User: How can a binder cover exposed hydrophobic side chains on helices while also accommodating the charged residues around them? That is the problem at this site on a bacterial ATP-binding protein.

The target sequence is: MHPGGWASGGLSGSPAPERPEVPRAAFAGGRGGMEAVIFTGIQGAGKSSFYRERFFTTHVRLSLDMLKTRHREKVLLRACLEAKQPFVVDNTNPTVAERSRYISAAKQFGFRVVGLYFQSKVADALLRNDQRPAEQRVPLVGVLGTYKRLQVPHPEEGFDALFFVRLGPDGFTAEEWRREVR

The starting minibinder, 94 residues long, is: MKKKRIVVVTVFKILNDDPNDDDDDSMLFEYKNGDYSIEIARLGDLFVGLLRIAPDAKESPEDIKKKYREALEEQIKKYGLEVELEKEYEGEFN

The two are predicted to dock like this:
Amino acid sequence: MHPGGWASGGLSGSPAPERPEVPRAAFAGGRGGMEAVIFTGIQGAGKSSFYRERFFTTHVRLSLDMLKTRHREKVLLRACLEAKQPFVVDNTNPTVAERSRYISAAKQFGFRVVGLYFQSKVADALLRNDQRPAEQRVPLVGVLGTYKRLQVPHPEEGFDALFFVRLGPDGFTAEEWRREVR
Amino acid sequence: MKKKRIVVVTVFKILNDDPNDDDDDSMLFEYKNGDYSIEIARLGDLFVGLLRIAPDAKESPEDIKKKYREALEEQIKKYGLEVELEKEYEGEFN
């Protein structure tokens, strides 16, 4: 599924582009590399693999799967913000309301906010979800429920940059959000 | 040789979906025993099956897959669905 409002420059019958390098999260202002990256995607869409490939050495990972509680997440999020520590919110974050919590907090502290929307193809995601260790697998109805709640991210939510990320046979690709004008 | 568990994911598009009917979203069928599990659910215009076969299943994978296909067909008939296969994956995992 390709969400509305996304453009990859050439979707209308053009050959698939060469696999571009995924953009590095870049410093956008004079705030010492303060960057908050917010993932969106159903379970199994490739979020944690992408974190490991692209952000492992530069951003602290905030993940409820790892932290177990909202309290721990809140404390660590605040610490990252106060310390000007770049971080990734590696959760499903399917709704505008859920994303706004992180966006608002990050903006309040002057962070650049980057959104990554992971392609949420149900079949691919279910297969990858099932490859997880048993204790980390989400039941079918959980994956589908997240899919049903999914509200495609939009720049007006407060993202300074927003990317659509796909996982194909040759690895991850990313394209920046474009307002559909054609 | 180490036996592997088998996972099959089957996704259909529902062609006769009523977008105004929220009651369409549900778990339609669940079955589990020591050898395998089947989950079948509907969400919006998607009809999805998930089969897991244990690595030490006593029943053959071929027979289990037949039961899985029959379960899918039974739910399609029960709910009067018109479906088109969108994608199916099968994988073997440790």

Expert: The binder lays a beta sheet against those helices, so its side chains have to suit them in both shape and charge. All structures and outcomes here are computed predictions, not measurements. Each trial alters the working design, meaning the best-ranked binder so far.

User: On the binder's third strand, Leu43 touches target Leu144, Tyr147 and Lys148, and on its fourth, Arg52 forms a salt bridge with target Asp130. What do Leu43Glu and Arg52Glu do together?

Expert: The pair ranks worse, and no reliable pose emerges. Putting a charge against a hydrophobic patch and an acid opposite an acid could both be costly, but their effects cannot be separated.

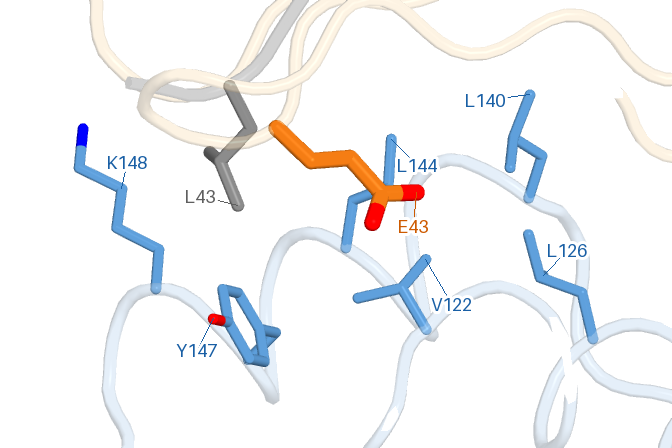
Leu43Glu is overlaid on the earlier pose near target Leu144, Tyr147 and Lys148, with the old side chain gray, the new one orange and target residues blue. Here and below, any dashes link polar atoms that lie close in one sampled model; only those that persist from model to model count as bonds in the text.

User: What about Arg52His alone, at that same bridge to target Asp130?

Expert: Computed binding goes down. The binder's placement is uncertain, but histidine is shorter than arginine and mostly neutral, so it probably cannot maintain the salt bridge.

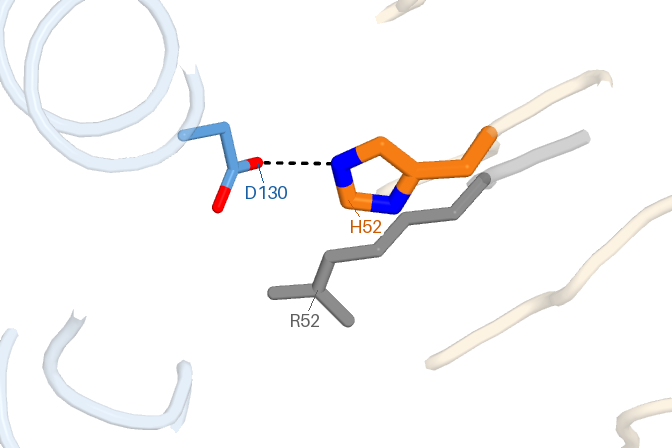
Arg52His is shown with target Asp130.

User: Suppose Arg52Asn comes with Glu39Tyr, whose original glutamate rests against target Leu140 from the third strand?

Expert: This is predicted to impair binding, again without a dependable pose. Loss of the positive charge is a plausible cause, though the tyrosine may contribute.

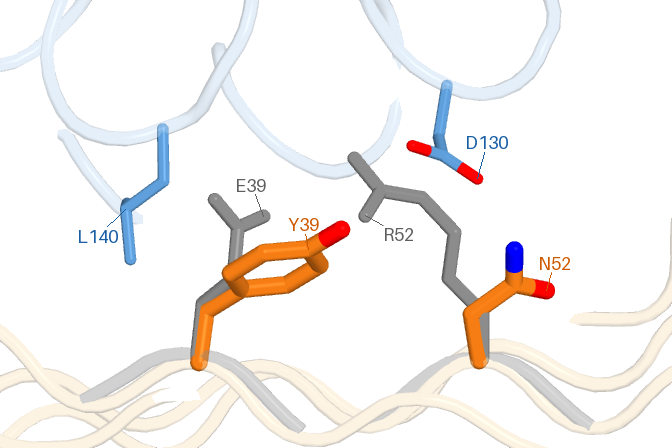
Arg52Asn and Glu39Tyr are overlaid on the earlier pose beside target Asp130 and Leu140.

User: Binder Tyr89, on the fifth strand, lies against target Ala123, Asp124 and Leu127 and hydrogen-bonds to that aspartate. How does Tyr89Leu fare?

Expert: It ranks far better and becomes the working design. Leucine touches the same residues without the hydrogen bond. Binder Lys87 gains contact with target Ala123, while binder Glu39 eases away from target Leu140. Removing the bulky ring may let the sheet settle more comfortably on the helix.

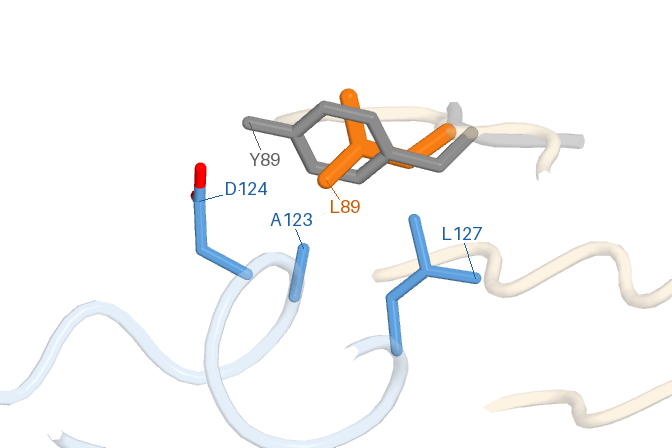
Tyr89Leu is shown against target Ala123, Asp124 and Leu127.

User: Binder Phe29, on the second strand, has no steady target contact, and Glu39 now only grazes target Leu140. What happens with Phe29Tyr and Glu39Gln?

Expert: Computed binding is about the same, so neither is kept. Tyrosine finds no lasting partner and glutamine remains marginal, which probably explains the indifference.

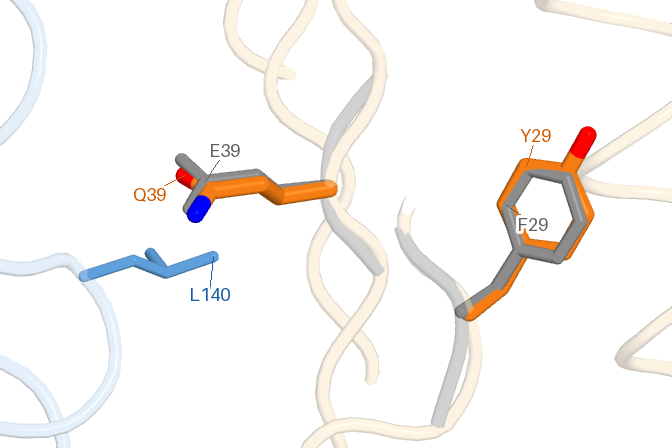
Glu39Gln and Phe29Tyr are shown with target Leu140.

User: Binder Arg52 still pairs with target Asp130. What does Arg52Leu do?

Expert: It is predicted to destabilize the complex greatly. Leucine hardly reaches the aspartate and cannot complement its charge. Together with the histidine result, this suggests the position needs a long, positively charged side chain.

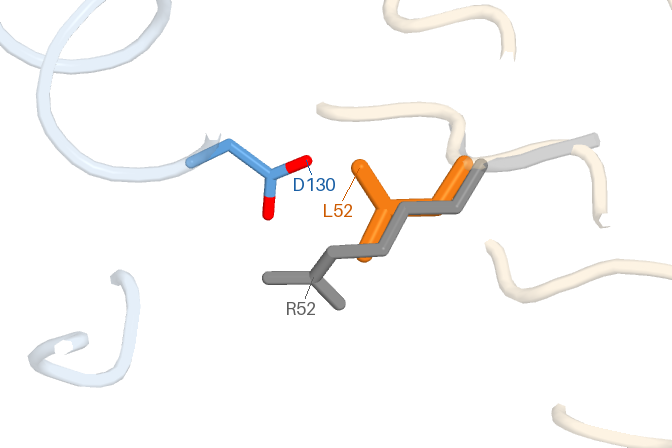
Arg52Leu is shown beside target Asp130.

User: Neither Asp17 nor Asp25, both binder loop residues, contacts the target consistently. What about Asp17Ala with Asp25Pro?

Expert: Computed binding goes up, and both join Tyr89Leu in the working design. Ala17 makes no steady contact, but Pro25 nestles against target Val141, Leu144 and Gly145, and binder Asp22 gains a backbone hydrogen bond to target Lys148. Proline plausibly adds nonpolar contact and stiffens the loop, although neither substitution is tested alone.

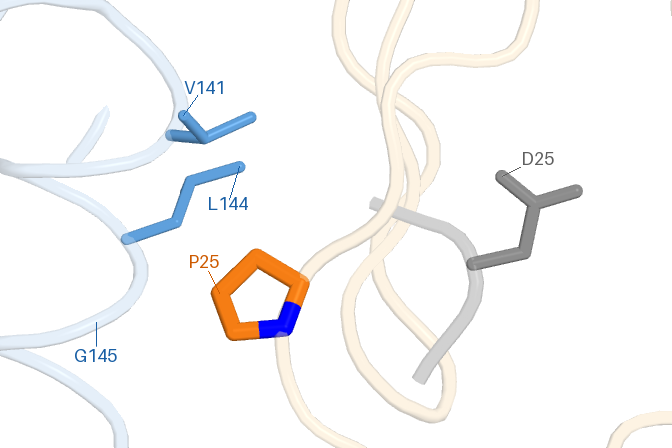
Asp25Pro is shown near target Val141, Leu144 and Gly145, with the old binder overlaid on the new pose.

User: Binder Val11, on the first strand, touches target Ala123, and binder Leu50, on the fourth, touches target Leu140. How do Val11Leu and Leu50Met compare?

Expert: They rank about level with the working design and are not retained. Leu11 keeps its contact, Met50 extends to target Leu126 and Asp130 as well as Leu140, and binder Glu39 meets target Leu140 again. The extra contacts bring no evident predicted benefit.

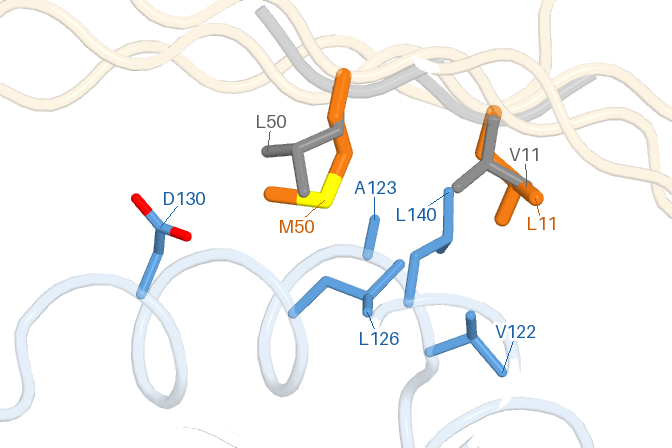
Leu50Met and Val11Leu are shown with target Ala123, Leu126, Asp130 and Leu140.

User: On the first strand, binder Arg5 forms a salt bridge with target Asp130 and hydrogen-bonds to the backbone there and at Gln131, close to the target's positive Arg137. Binder Gly91, on the fifth, skims target Leu127. What follows from Arg5Asn and Gly91Ala?

Expert: The pair is predicted to be tolerated, leaving the working design unchanged. Asn5 has no steady contact, while Ala91 meets target Leu127 and Gln131. Binder Leu50 gains target Asp130, and binder Phe93 loses target Leu127. Either Arg5 contributes little overall or the new packing offsets its loss.

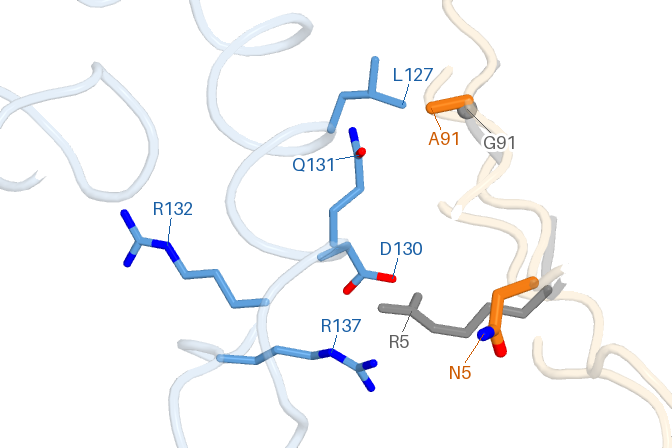
Arg5Asn and Gly91Ala are shown with target Leu127, Asp130, Gln131 and Arg137.

User: Binder Val9, on the first strand, sits against target Ala123, Leu126 and Leu127, and binder Leu89 against target Ala123, Asp124 and Leu127. What about Val9Ile with Leu89Tyr?

Expert: Computed binding goes down sharply. Tyrosine regains its hydrogen bond to target Asp124, but binder Lys87 loses its salt bridge to that residue. Ile9 lacks the contact with target Ala123, and binder Val7 loses target Leu127. This fits the idea that the ring disturbs the sheet's seating, though isoleucine may share the blame.

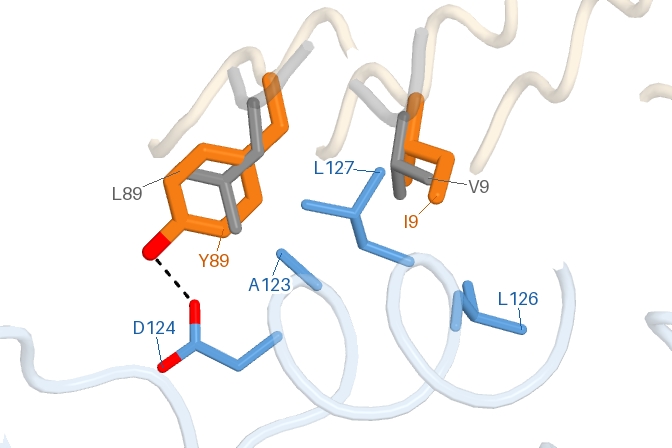
Leu89Tyr and Val9Ile are shown with target Ala123, Asp124, Leu126 and Leu127.

User: And Val9Leu alone, where valine meets target Ala123, Leu126 and Leu127?

Expert: That substitution is predicted to be damaging. Leucine keeps target Ala123 and Leu126 but loses Leu127, and binder Leu50 parts from target Leu140. The space seems better suited to compact valine.

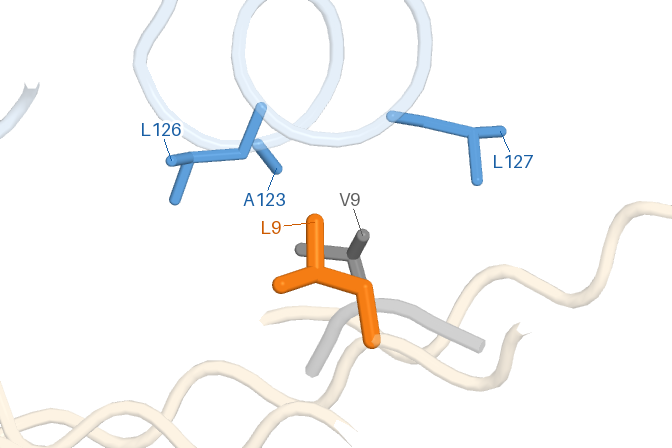
Val9Leu is shown against target Ala123, Leu126 and Leu127.

User: What does Glu39Met do, given that the glutamate only brushes target Leu140?

Expert: The ranking hardly moves, and glutamate stays. Methionine makes equally faint contact, suggesting that this position is too peripheral to reward a hydrophobic side chain.

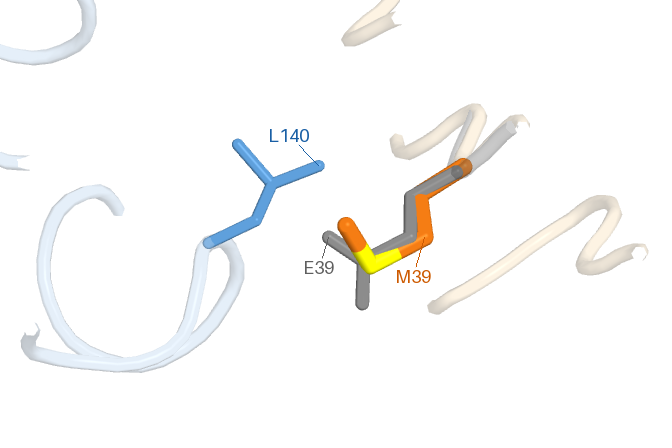
Glu39Met is shown near target Leu140.

User: In the binder's loop, Asp23 makes a backbone hydrogen bond to target Lys148, and Asp24 forms a salt bridge with it. How do Asp23Val and Asp24Glu fare?

Expert: Computed binding holds steady, and neither is carried forward. Val23 scarcely touches the lysine and binder Asp22 loses its backbone bond, but Glu24 lies against the lysine and preserves the bridge. Keeping that charge pair may be enough.

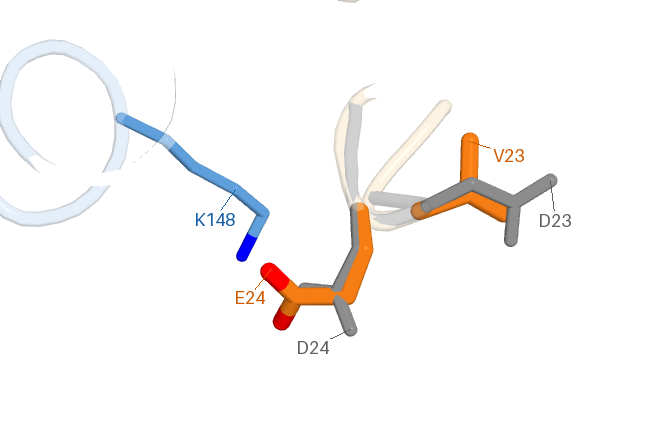
Asp24Glu and Asp23Val are shown with target Lys148.

User: What about Leu89Val, where leucine covers target Ala123, Asp124 and Leu127?

Expert: It is predicted to be tolerated, with no gain to displace leucine. Valine retains target Ala123 and Leu127, so contact with Asp124 from this position appears dispensable.

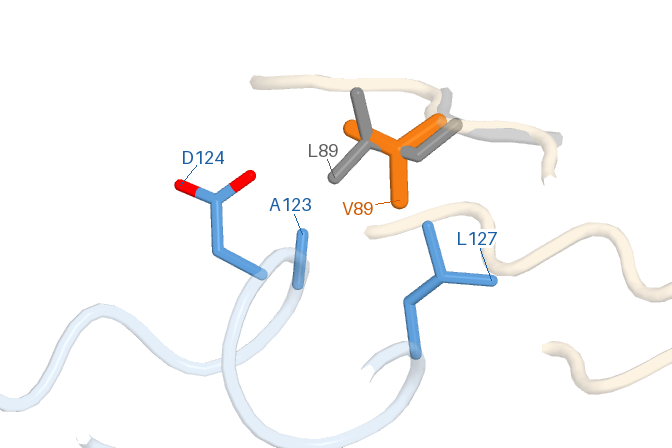
Leu89Val is shown with target Ala123, Asp124 and Leu127.

User: Binder Arg5 engages the charge of target Asp130 and the backbone of Asp130 and Gln131. What does Arg5Lys change?

Expert: Predicted binding is essentially unchanged, so arginine remains. Lysine loses the bond to target Gln131 but keeps both interactions with Asp130, still near Arg137. It apparently does much the same job.

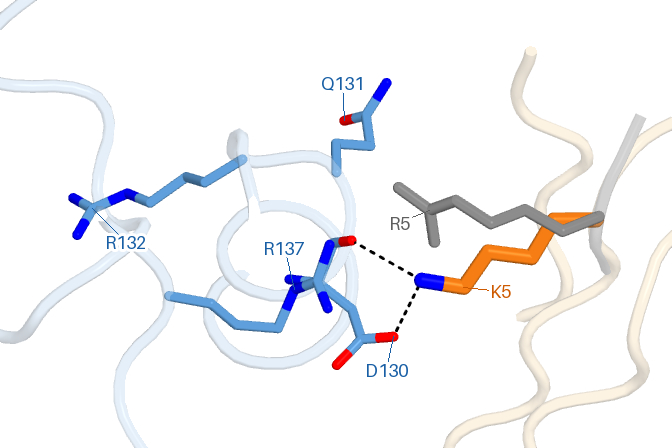
Arg5Lys is shown with target Asp130, Gln131, Arg132 and Arg137.

User: Suppose Asp23Gln, at the backbone bond to target Lys148, accompanies Leu89Asn, at the contact with target Ala123, Asp124 and Leu127?

Expert: The variant ranks about the same and is not adopted. Gln23 only grazes the lysine. Asn89 touches target Leu127 and hydrogen-bonds to Asp124 and the backbone of Ala123. Since leucine, valine and asparagine all appear acceptable, modest size probably matters more here than hydrophobicity.

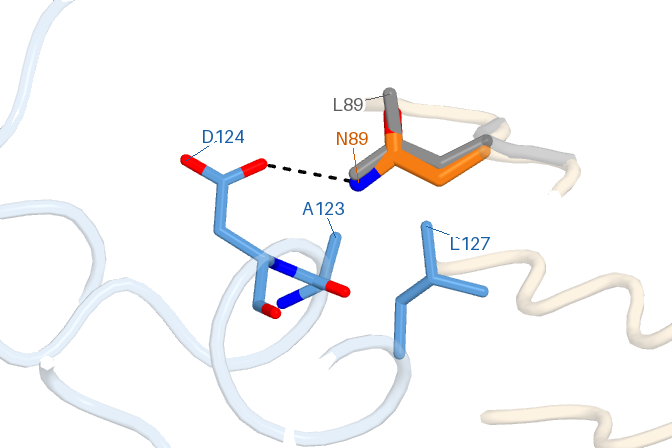
Leu89Asn is shown with target Ala123, Asp124 and Leu127.

User: And Asp23Glu alone, at that backbone bond to target Lys148?

Expert: It is predicted to be neutral, and aspartate stays. The hydrogen bond persists, as is reasonable for a backbone interaction when the side chain changes so little.

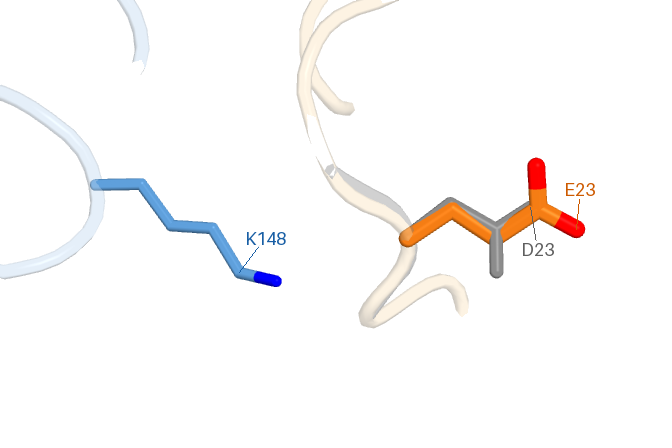
Asp23Glu is shown beside target Lys148.

User: What if Arg5Lys and Leu89Val are combined, replacing the arginine at target Asp130 and Gln131 and the leucine at target Ala123, Asp124 and Leu127?

Expert: Together they rank alongside the working design, which stands. Lys5 keeps its bonds to target Asp130, and Val89 touches target Ala123 and Leu127. Each behaves as it does alone, suggesting little interplay.

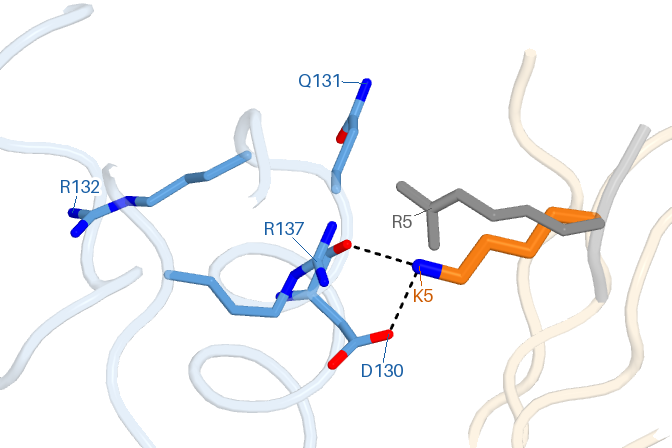
Arg5Lys is shown near target Asp130, Gln131, Arg132 and Arg137.

User: Which design ranks best overall?

Expert: The one carrying Asp17Ala, Asp25Pro and Tyr89Leu, which ranks far better than the start and has a confidently predicted interface.

Its sequence is: MKKKRIVVVTVFKILNADPNDDDDPSMLFEYKNGDYSIEIARLGDLFVGLLRIAPDAKESPEDIKKKYREALEEQIKKYGLEVELEKELEGEFN

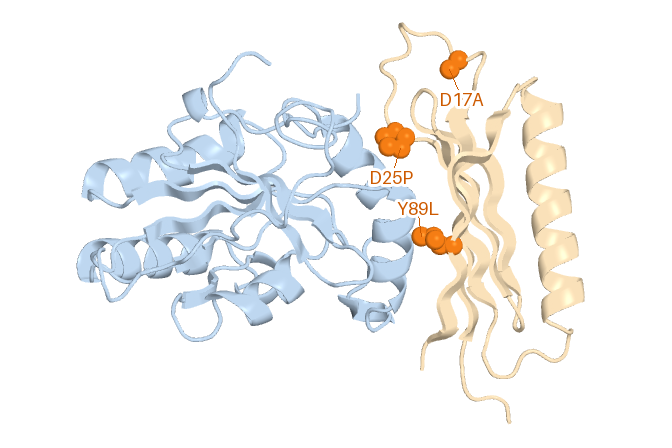
The whole final complex shows the target in pale blue and the binder in pale orange, with side chains that differ from the start as orange spheres.

User: What does this target want from a binder?

Expert: The predictions favor a closely fitting nonpolar sheet face with well-placed charges. Binder Val7, Val9, Val11, Leu89 and Phe93 cover the target helix bearing Ala123 and Leu127. Binder Met27, Ala41, Leu43, Leu46, Val48 and Leu50 cover the target stretch from Leu140 to Lys148, though most of these are untested.

The clearest preferences on the binder are arginine at 52, facing target Asp130, compact valine at 9, and a modestly sized residue at 89. The favored loop combines Ala17 with Pro25, which meets the target's hydrophobic surface, and keeps acidic residues near target Lys148. Binder positions 5, 23 and 39 accept several side chains.

The predictions argue against removing the positive charge at 52, enlarging 9 to leucine or placing tyrosine at 89, even though that tyrosine offers an extra hydrogen bond.